The starting design is a nanobody set against the ATP synthase epsilon chain of Methylomarinovum. Structures and outcomes here are computer predictions, untested in the laboratory.

Target: MKLYVLLPERVLLETETVKVRAEAVDGHFCLEPRHVDFIAPLVPGVLSYVTPAGRTAYVAVDEGVLVKCGFEVRVSTFKAVAGDRLEILQAALAQEIRQLNEAEQATRSALARLESGILRQYGRLKTVLQ

Starting design: QVQLQESGGGLVQPGGSLRLSCAASGSVDDILAMGWYRQAPGKQRELVAAIFIDGHTLYADSVKGRFTISRDNAKNTVYLQMNSLKPEDTAVYYCTAIARGRLKLYWGQGTQVTVSS

This is the structural model for those sequences.
């Protein structure tokens, strides 16, 4: 079973797995090749996978979508960090959520400045056309 | 809040083609992925195809090479082109979507596809 973890502009992870575990609204679910195909929303959390060699690895993911179809599991998310230490990834996820809130505030400020500029431009156009 | 409206179902002979449409309205900028499920009489609902906002597509093995999912971003509409239809493709087809900030799938009402000679 192949696991892909995708970010908006790159593939973070493409790996063979025998098992994927992720968290959804209704709790954790575990994916093996025989699991029914489905689409599910993801919440911010930690996805885990087991390699064919038996190692467990982790990906901290933001909100997103998971599709399991046949032998393929594809995850699309806005931010993700891969690693082999669960407690480190949980801390990194909490940090990313805080940074997203800061970026969201900066974006709102930039949009407010842009909106003000557009209104001033429309005001100048009205004056010229009179 | 996303609303989904399917169309394009109908009766067709084996080997024929149909194109299903699913128009999305409401908070369409929040959509992360869309897909098609189907449910035949007496069977469980199964995923047929999915398309991510980045254009990547996935298909059930039973429809690979015969069905194509696509999206028109300008119309917020997803299509399922179904070629080489078989009696086994007879089902109610449901459009579905996942949107940002929502923790459940949105569903359409379903459209009947019947493949019969």
């Amino acid at each position: 079973m192949k696991l892909y973890v995708l970010l908006p502009e790159r593939v973070l992870l493409e790996t063979e797995t025998v098992k994927v575990r992720a968290e959804a609204v209704d709790g954790h679910f575990c994916l093996e090749p025989r699991h029914v195909d489905f689409i599910a929303p993801l919440v911010p959390g930690v996805l885990s996978y087991v390699t064919p060699a038996g190692r467990t690895a982790y990906v901290a993911v933001d909100e997103g979508v998971l599709v399991k179809c046949g032998f393929e599991v594809r995850v699309s998310t806005f931010k993700a960090v891969a690693g082999d230490r669960l407690e480190i990834l949980q801390a990194a996820l909490a940090q990313e959520i805080r940074q997203l809130n800061e970026a969201e505030q900066a974006t709102r400020s930039a949009l407010a400045r842009l909106e003000s500029g557009i209104l001033r431009q429309y005001g100048r156009l009205k004056t010229v056309l009179q | 809040q996303v609303q989904l409206q399917e169309s394009g179902g109908g009766l067709v002979q084996p080997g024929g083609s149909l194109r299903l449409s699913c128009a999305a309205s409401g908070s369409v900028d929040d959509i992360l992925a869309m897909g098609w499920y189907r449910q035949a009489p007496g069977k469980q609902r199964e995923l047929v195809a999915a398309i991510f906002i980045d254009g990547h597509t996935l298909y059930a093995d039973s429809v690979k090479g015969r069905f194509t999912i696509s999206r028109d971003n300008a119309k917020n509409t997803v299509y399922l082109q179904m070629n080489s239809l078989k009696p086994e493709d007879t089902a109610v087809y449901y459009c579905t979507a996942i949107a940002r900030g929502r923790l459940k799938l949105y569903w359409g009402q379903g459209t009947q596809v019947t493949v019969s000679s």

Numbering runs sequentially along each chain rather than by an antibody scheme. The nanobody lies across the target's strands, with framework residues Y37 and L47 against target I39 and CDR2 over target V65, V67 and R74. CDR1 and CDR3 reach the target's loops, including F78. Every change is made in the binder.

## Positions 32 and 50

In the binder, L32 (CDR1) touches target G64 and F78, and A50 (CDR2) touches target I39 and V67. Does changing L to I at position 32 and A to G at position 50 reduce predicted affinity?

Yes, greatly, and no reliable pose emerges. Isoleucine's early branch may fit badly, or glycine may leave a gap; the two effects cannot be separated.

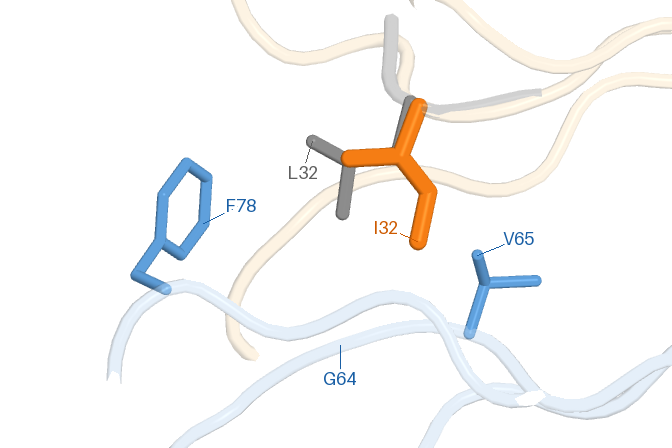
I replaces L at position 32, overlaid on the earlier pose near G64, V65 and F78, with the old side chain gray, the new orange and target residues blue. Each close-up shows one of several predicted models, with close polar atoms joined by dashes; the description keeps to bonds found in a majority of the models.

## Position 52

F52 in CDR2 rests on target V65, V67, R74 and S76. With F to Y at position 52, would you expect a stronger or weaker binder?

Much weaker, by prediction. Only a hydroxyl is added, and without a dependable pose the loss goes unexplained.

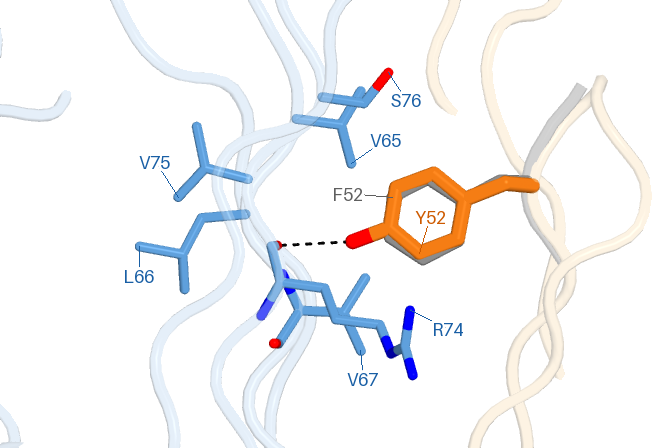
Y replaces F at position 52, near target V65, V67, R74 and S76.

## Positions 32 and 96

Binder L32 meets target G64 and F78, while T96 in CDR3 grazes target I39. Is predicted binding preserved with L to M at position 32 and T to R at position 96?

No, it falls sharply, and the binder's placement becomes uncertain. A long, charged arginine may be awkward beside nonpolar I39, though methionine could also be responsible.

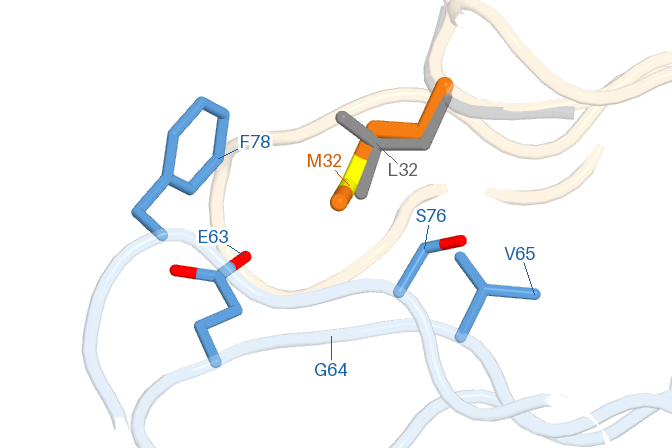
M replaces L at position 32, near target G64, V65 and F78.

## Positions 52 and 56

Binder F52 covers target V65, V67, R74 and S76, and H56, also in CDR2, brushes R74. Can F to Y at position 52 with H to Y at position 56 be regarded as beneficial?

No, the pair is predicted to be highly detrimental and yields no trustworthy pose. Y52 alone already does this, so little is learned about Y56.

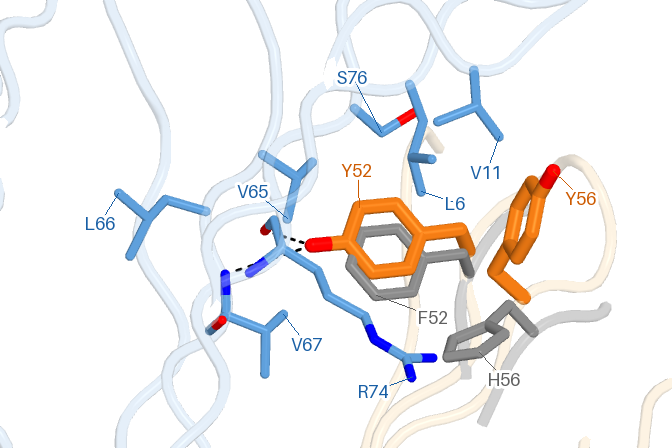
Y replaces F at position 52 and H at position 56, near target V65, V67 and R74.

## Positions 58 and 98

Binder L58 (CDR2) lies against target V67, C69, E72 and R74, and I98 (CDR3) against target I39, A40, P41 and V65. Would L to M at position 58 with I to V at position 98 be a step backward?

No, it is a large predicted step forward, and this candidate becomes the running best. M58 keeps leucine's partners, while V98 retains only P41 and V65. Flexible methionine may settle more comfortably, or smaller valine may relieve crowding, but neither can be credited alone.

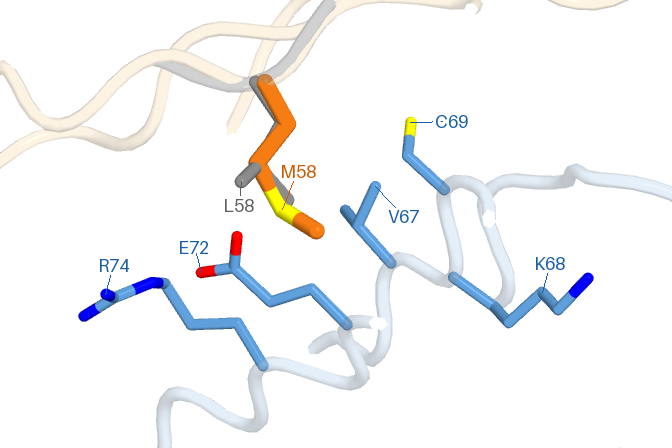
M replaces L at position 58, near target V67, C69, E72 and R74.

## Position 58

Binder M58 now spans target V67, C69, E72 and R74. Should M to Y at position 58 be considered a downgrade from the running best?

Yes, a steep predicted downgrade, with no reliable pose. A broad, rigid ring probably cannot follow this surface as methionine does.

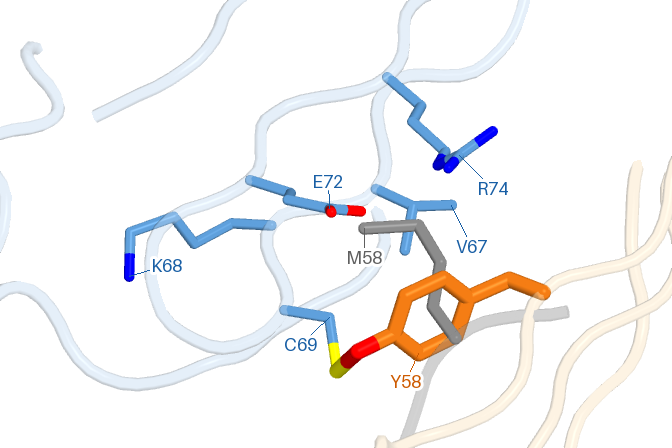
Y replaces M at position 58, near target V67, C69, E72 and R74.

## Position 32

Binder L32 sits against target G64 and F78. Does L to F at position 32 reduce predicted affinity?

No, it stays about level, and L32 is kept. The ring adds contacts with target E63 and V65, so there seems to be room here, with little reward for filling it.

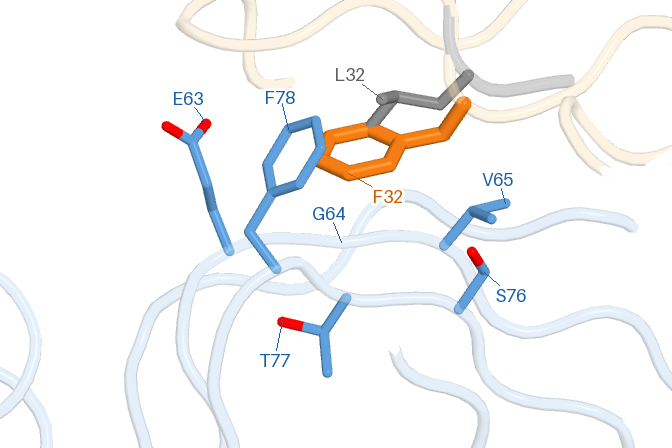
F replaces L at position 32, near target E63, G64, V65 and F78.

## Position 59

Y59 in CDR2 only skims target C69. With Y to K at position 59, would you expect a stronger or weaker binder?

Neither; predicted binding is comparable, and Y59 stays. Lysine also just skims C69, suggesting that this position is peripheral.

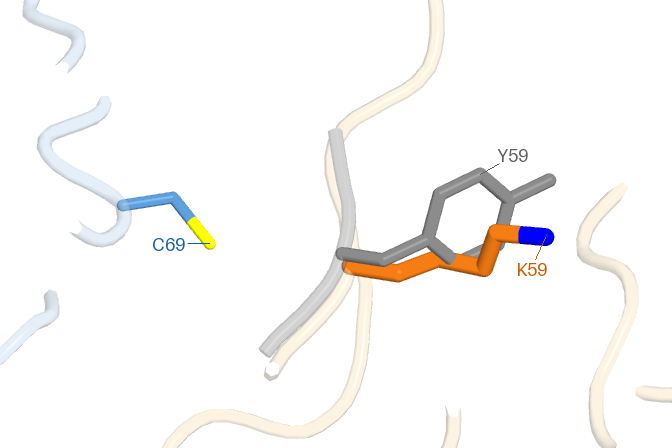
K replaces Y at position 59, near target C69.

## Positions 52 and 102

Binder F52 contacts target V65, V67, R74 and S76, while R102 in CDR3 hardly reaches target P41. Is predicted binding preserved with F to Y at position 52 and R to Y at position 102?

Yes, essentially, though neither change is kept. Y52 holds the same partners and hydrogen-bonds to the backbone of V67 and R74; Y102 remains marginal. Tyrosine's earlier cost thus seems to depend on context, with M58, V98 or Y102 perhaps making the difference.

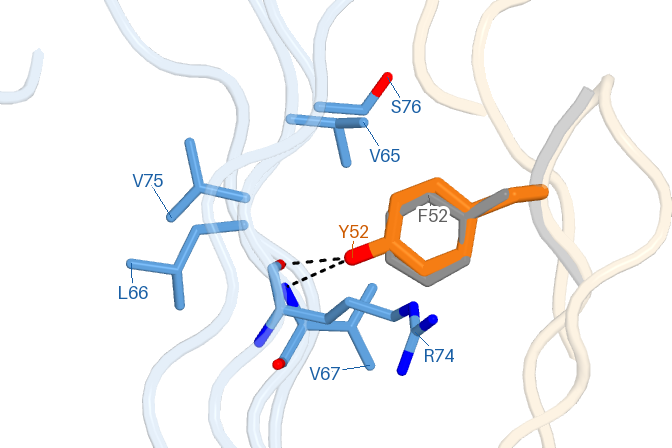
Y replaces F at position 52, near target V65, V67, R74 and S76.

## Positions 52 and 101

Binder F52 covers target V65, V67, R74 and S76, and G101 in CDR3 makes a backbone hydrogen bond to target E63. Can F to D at position 52 with G to K at position 101 be regarded as beneficial?

No, predicted binding suffers badly. D52 hydrogen-bonds to S76 but gives up the ring's packing, and K101 loses the bond to E63. Either loss could matter, and placing opposite charges near R74 and E63 does not compensate.

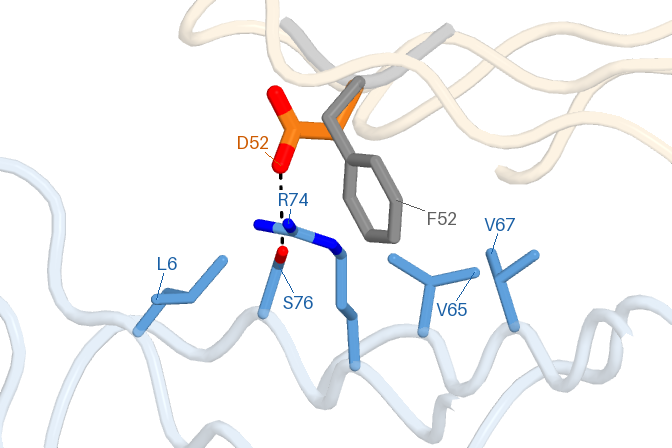
D replaces F at position 52, near target V65, V67, R74 and S76.

## Position 52 again

Binder F52 still lies across target V65, V67, R74 and S76. Would F to L at position 52 be a step backward?

No, the prediction is more like standing still, and F52 remains. Leucine touches only V67 and R74, suggesting that nonpolar cover there suffices in this background.

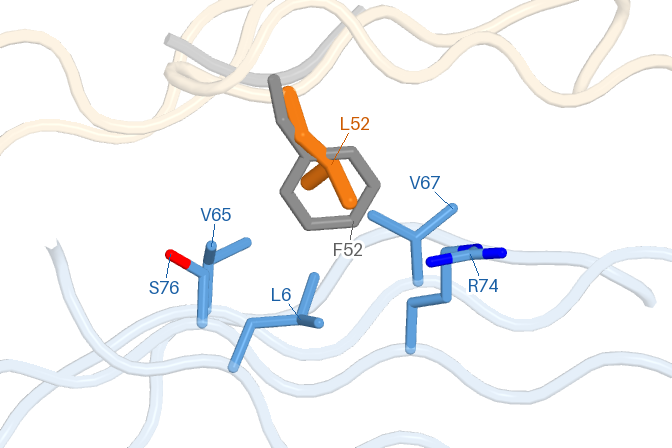
L replaces F at position 52, near target V65, V67, R74 and S76.

## Position 50

Binder A50 is tucked against target I39 and V67. Is A to L at position 50 a downgrade from the running best?

Yes, a severe one in the prediction. Leucine meets the same partners, but binder L47 loses target F38, and binder G101 loses its bond to target E63. The extra bulk probably shifts the whole nanobody.

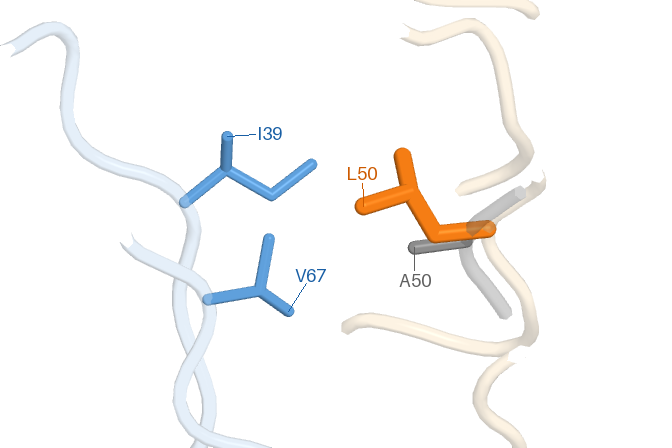
L replaces A at position 50, near target I39 and V67.

## Position 100

R100 in CDR3 leans on target F78. Does R to E at position 100 reduce predicted affinity?

Yes, sharply, leaving no credible pose. Glutamate is shorter, so it may cover F78 poorly, and nearby target E63 may repel it.

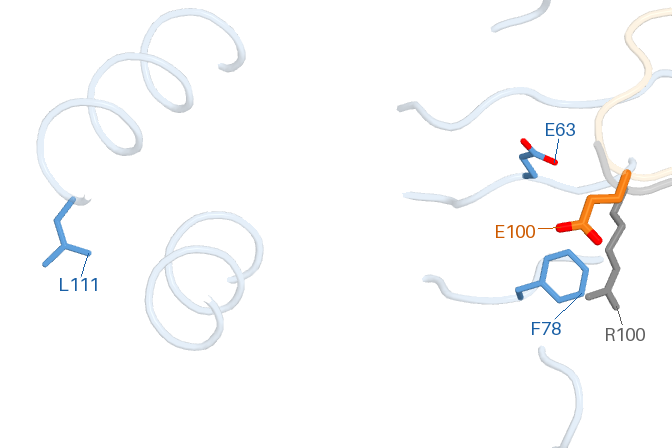
E replaces R at position 100, near target E63 and F78.

## Positions 58 and 103

Binder M58 contacts target V67, C69, E72 and R74, while L103 in CDR3 touches target V25. With M to Y at position 58 and L to Y at position 103, would you expect a stronger or weaker binder?

Far weaker, as modelled. Y103 adds target V43, P44 and E63, but Y58 loses E72 and binder A50 parts from V67. Y58 is costly alone, so it could mask any benefit from Y103.

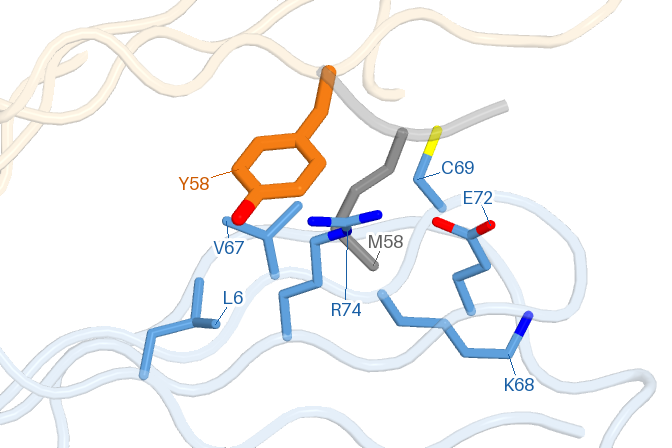
Y replaces M at position 58, near target V67, C69, E72 and R74.

## Position 103

Binder L103 rests on target V25. Is predicted binding preserved with L to F at position 103?

It is preserved and improved, making this candidate the running best. F103 keeps V25 and adds target L42, V43, P44 and E63. The ring likely fills a largely nonpolar patch that leucine only partly covers.

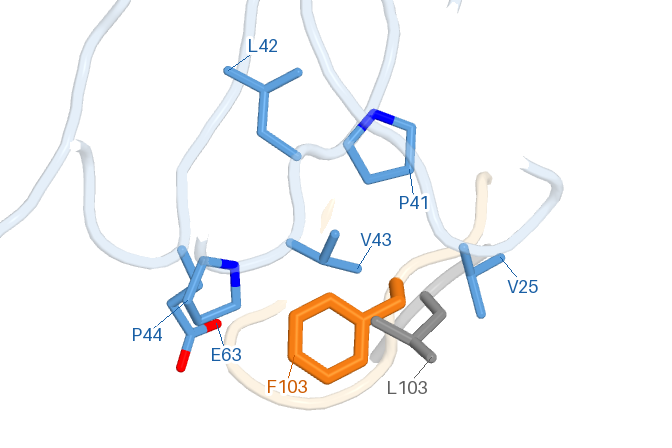
F replaces L at position 103, near target V25, L42, V43, P44 and E63.

## Position 101

Binder G101 hydrogen-bonds through its backbone to target E63. Can G to S at position 101 be regarded as beneficial?

No, it is predicted to be inconsequential, and G101 stays. Serine keeps that bond and adds its own to E63, but a salt bridge from binder R100 to E63 disappears. The gain and loss may cancel.

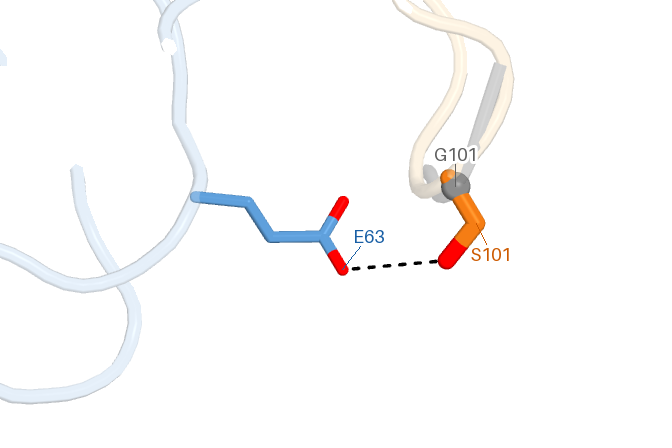
S replaces G at position 101, near target E63.

## What the target wants

The best design carries L to M at position 58, I to V at position 98 and L to F at position 103. It has a confidently modelled interface and is predicted to bind far better than the start.

Final design: QVQLQESGGGLVQPGGSLRLSCAASGSVDDILAMGWYRQAPGKQRELVAAIFIDGHTMYADSVKGRFTISRDNAKNTVYLQMNSLKPEDTAVYYCTAVARGRFKLYWGQGTQVTVSS

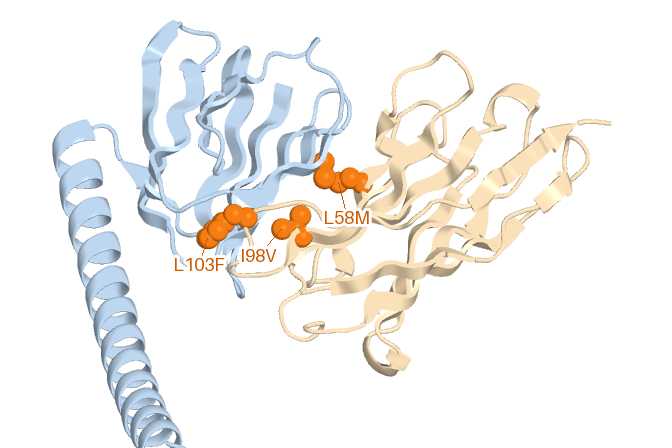
The final complex shows the target in pale blue, the binder in pale orange and the changed side chains as orange spheres.

The predictions favor well-fitted nonpolar cover of the target's strands. Binder Y37, L47 and L105 gather around target I39, with small A50 bridging to V67. Position 52 takes phenylalanine or leucine over V67 and R74, and tyrosine only in some contexts. M58 and V98 are favored as a pair, while position 32 accepts leucine or phenylalanine.

At the target's loops, the predictions favor phenylalanine at binder position 103, arginine at 100 against F78 and E63, and glycine or serine at 101 to hold the backbone bond to E63. They disfavor bulk at 50, tyrosine at 58, glutamate at 100, and aspartate at 52 combined with lysine at 101. Extra contacts alone do not ensure better predicted binding.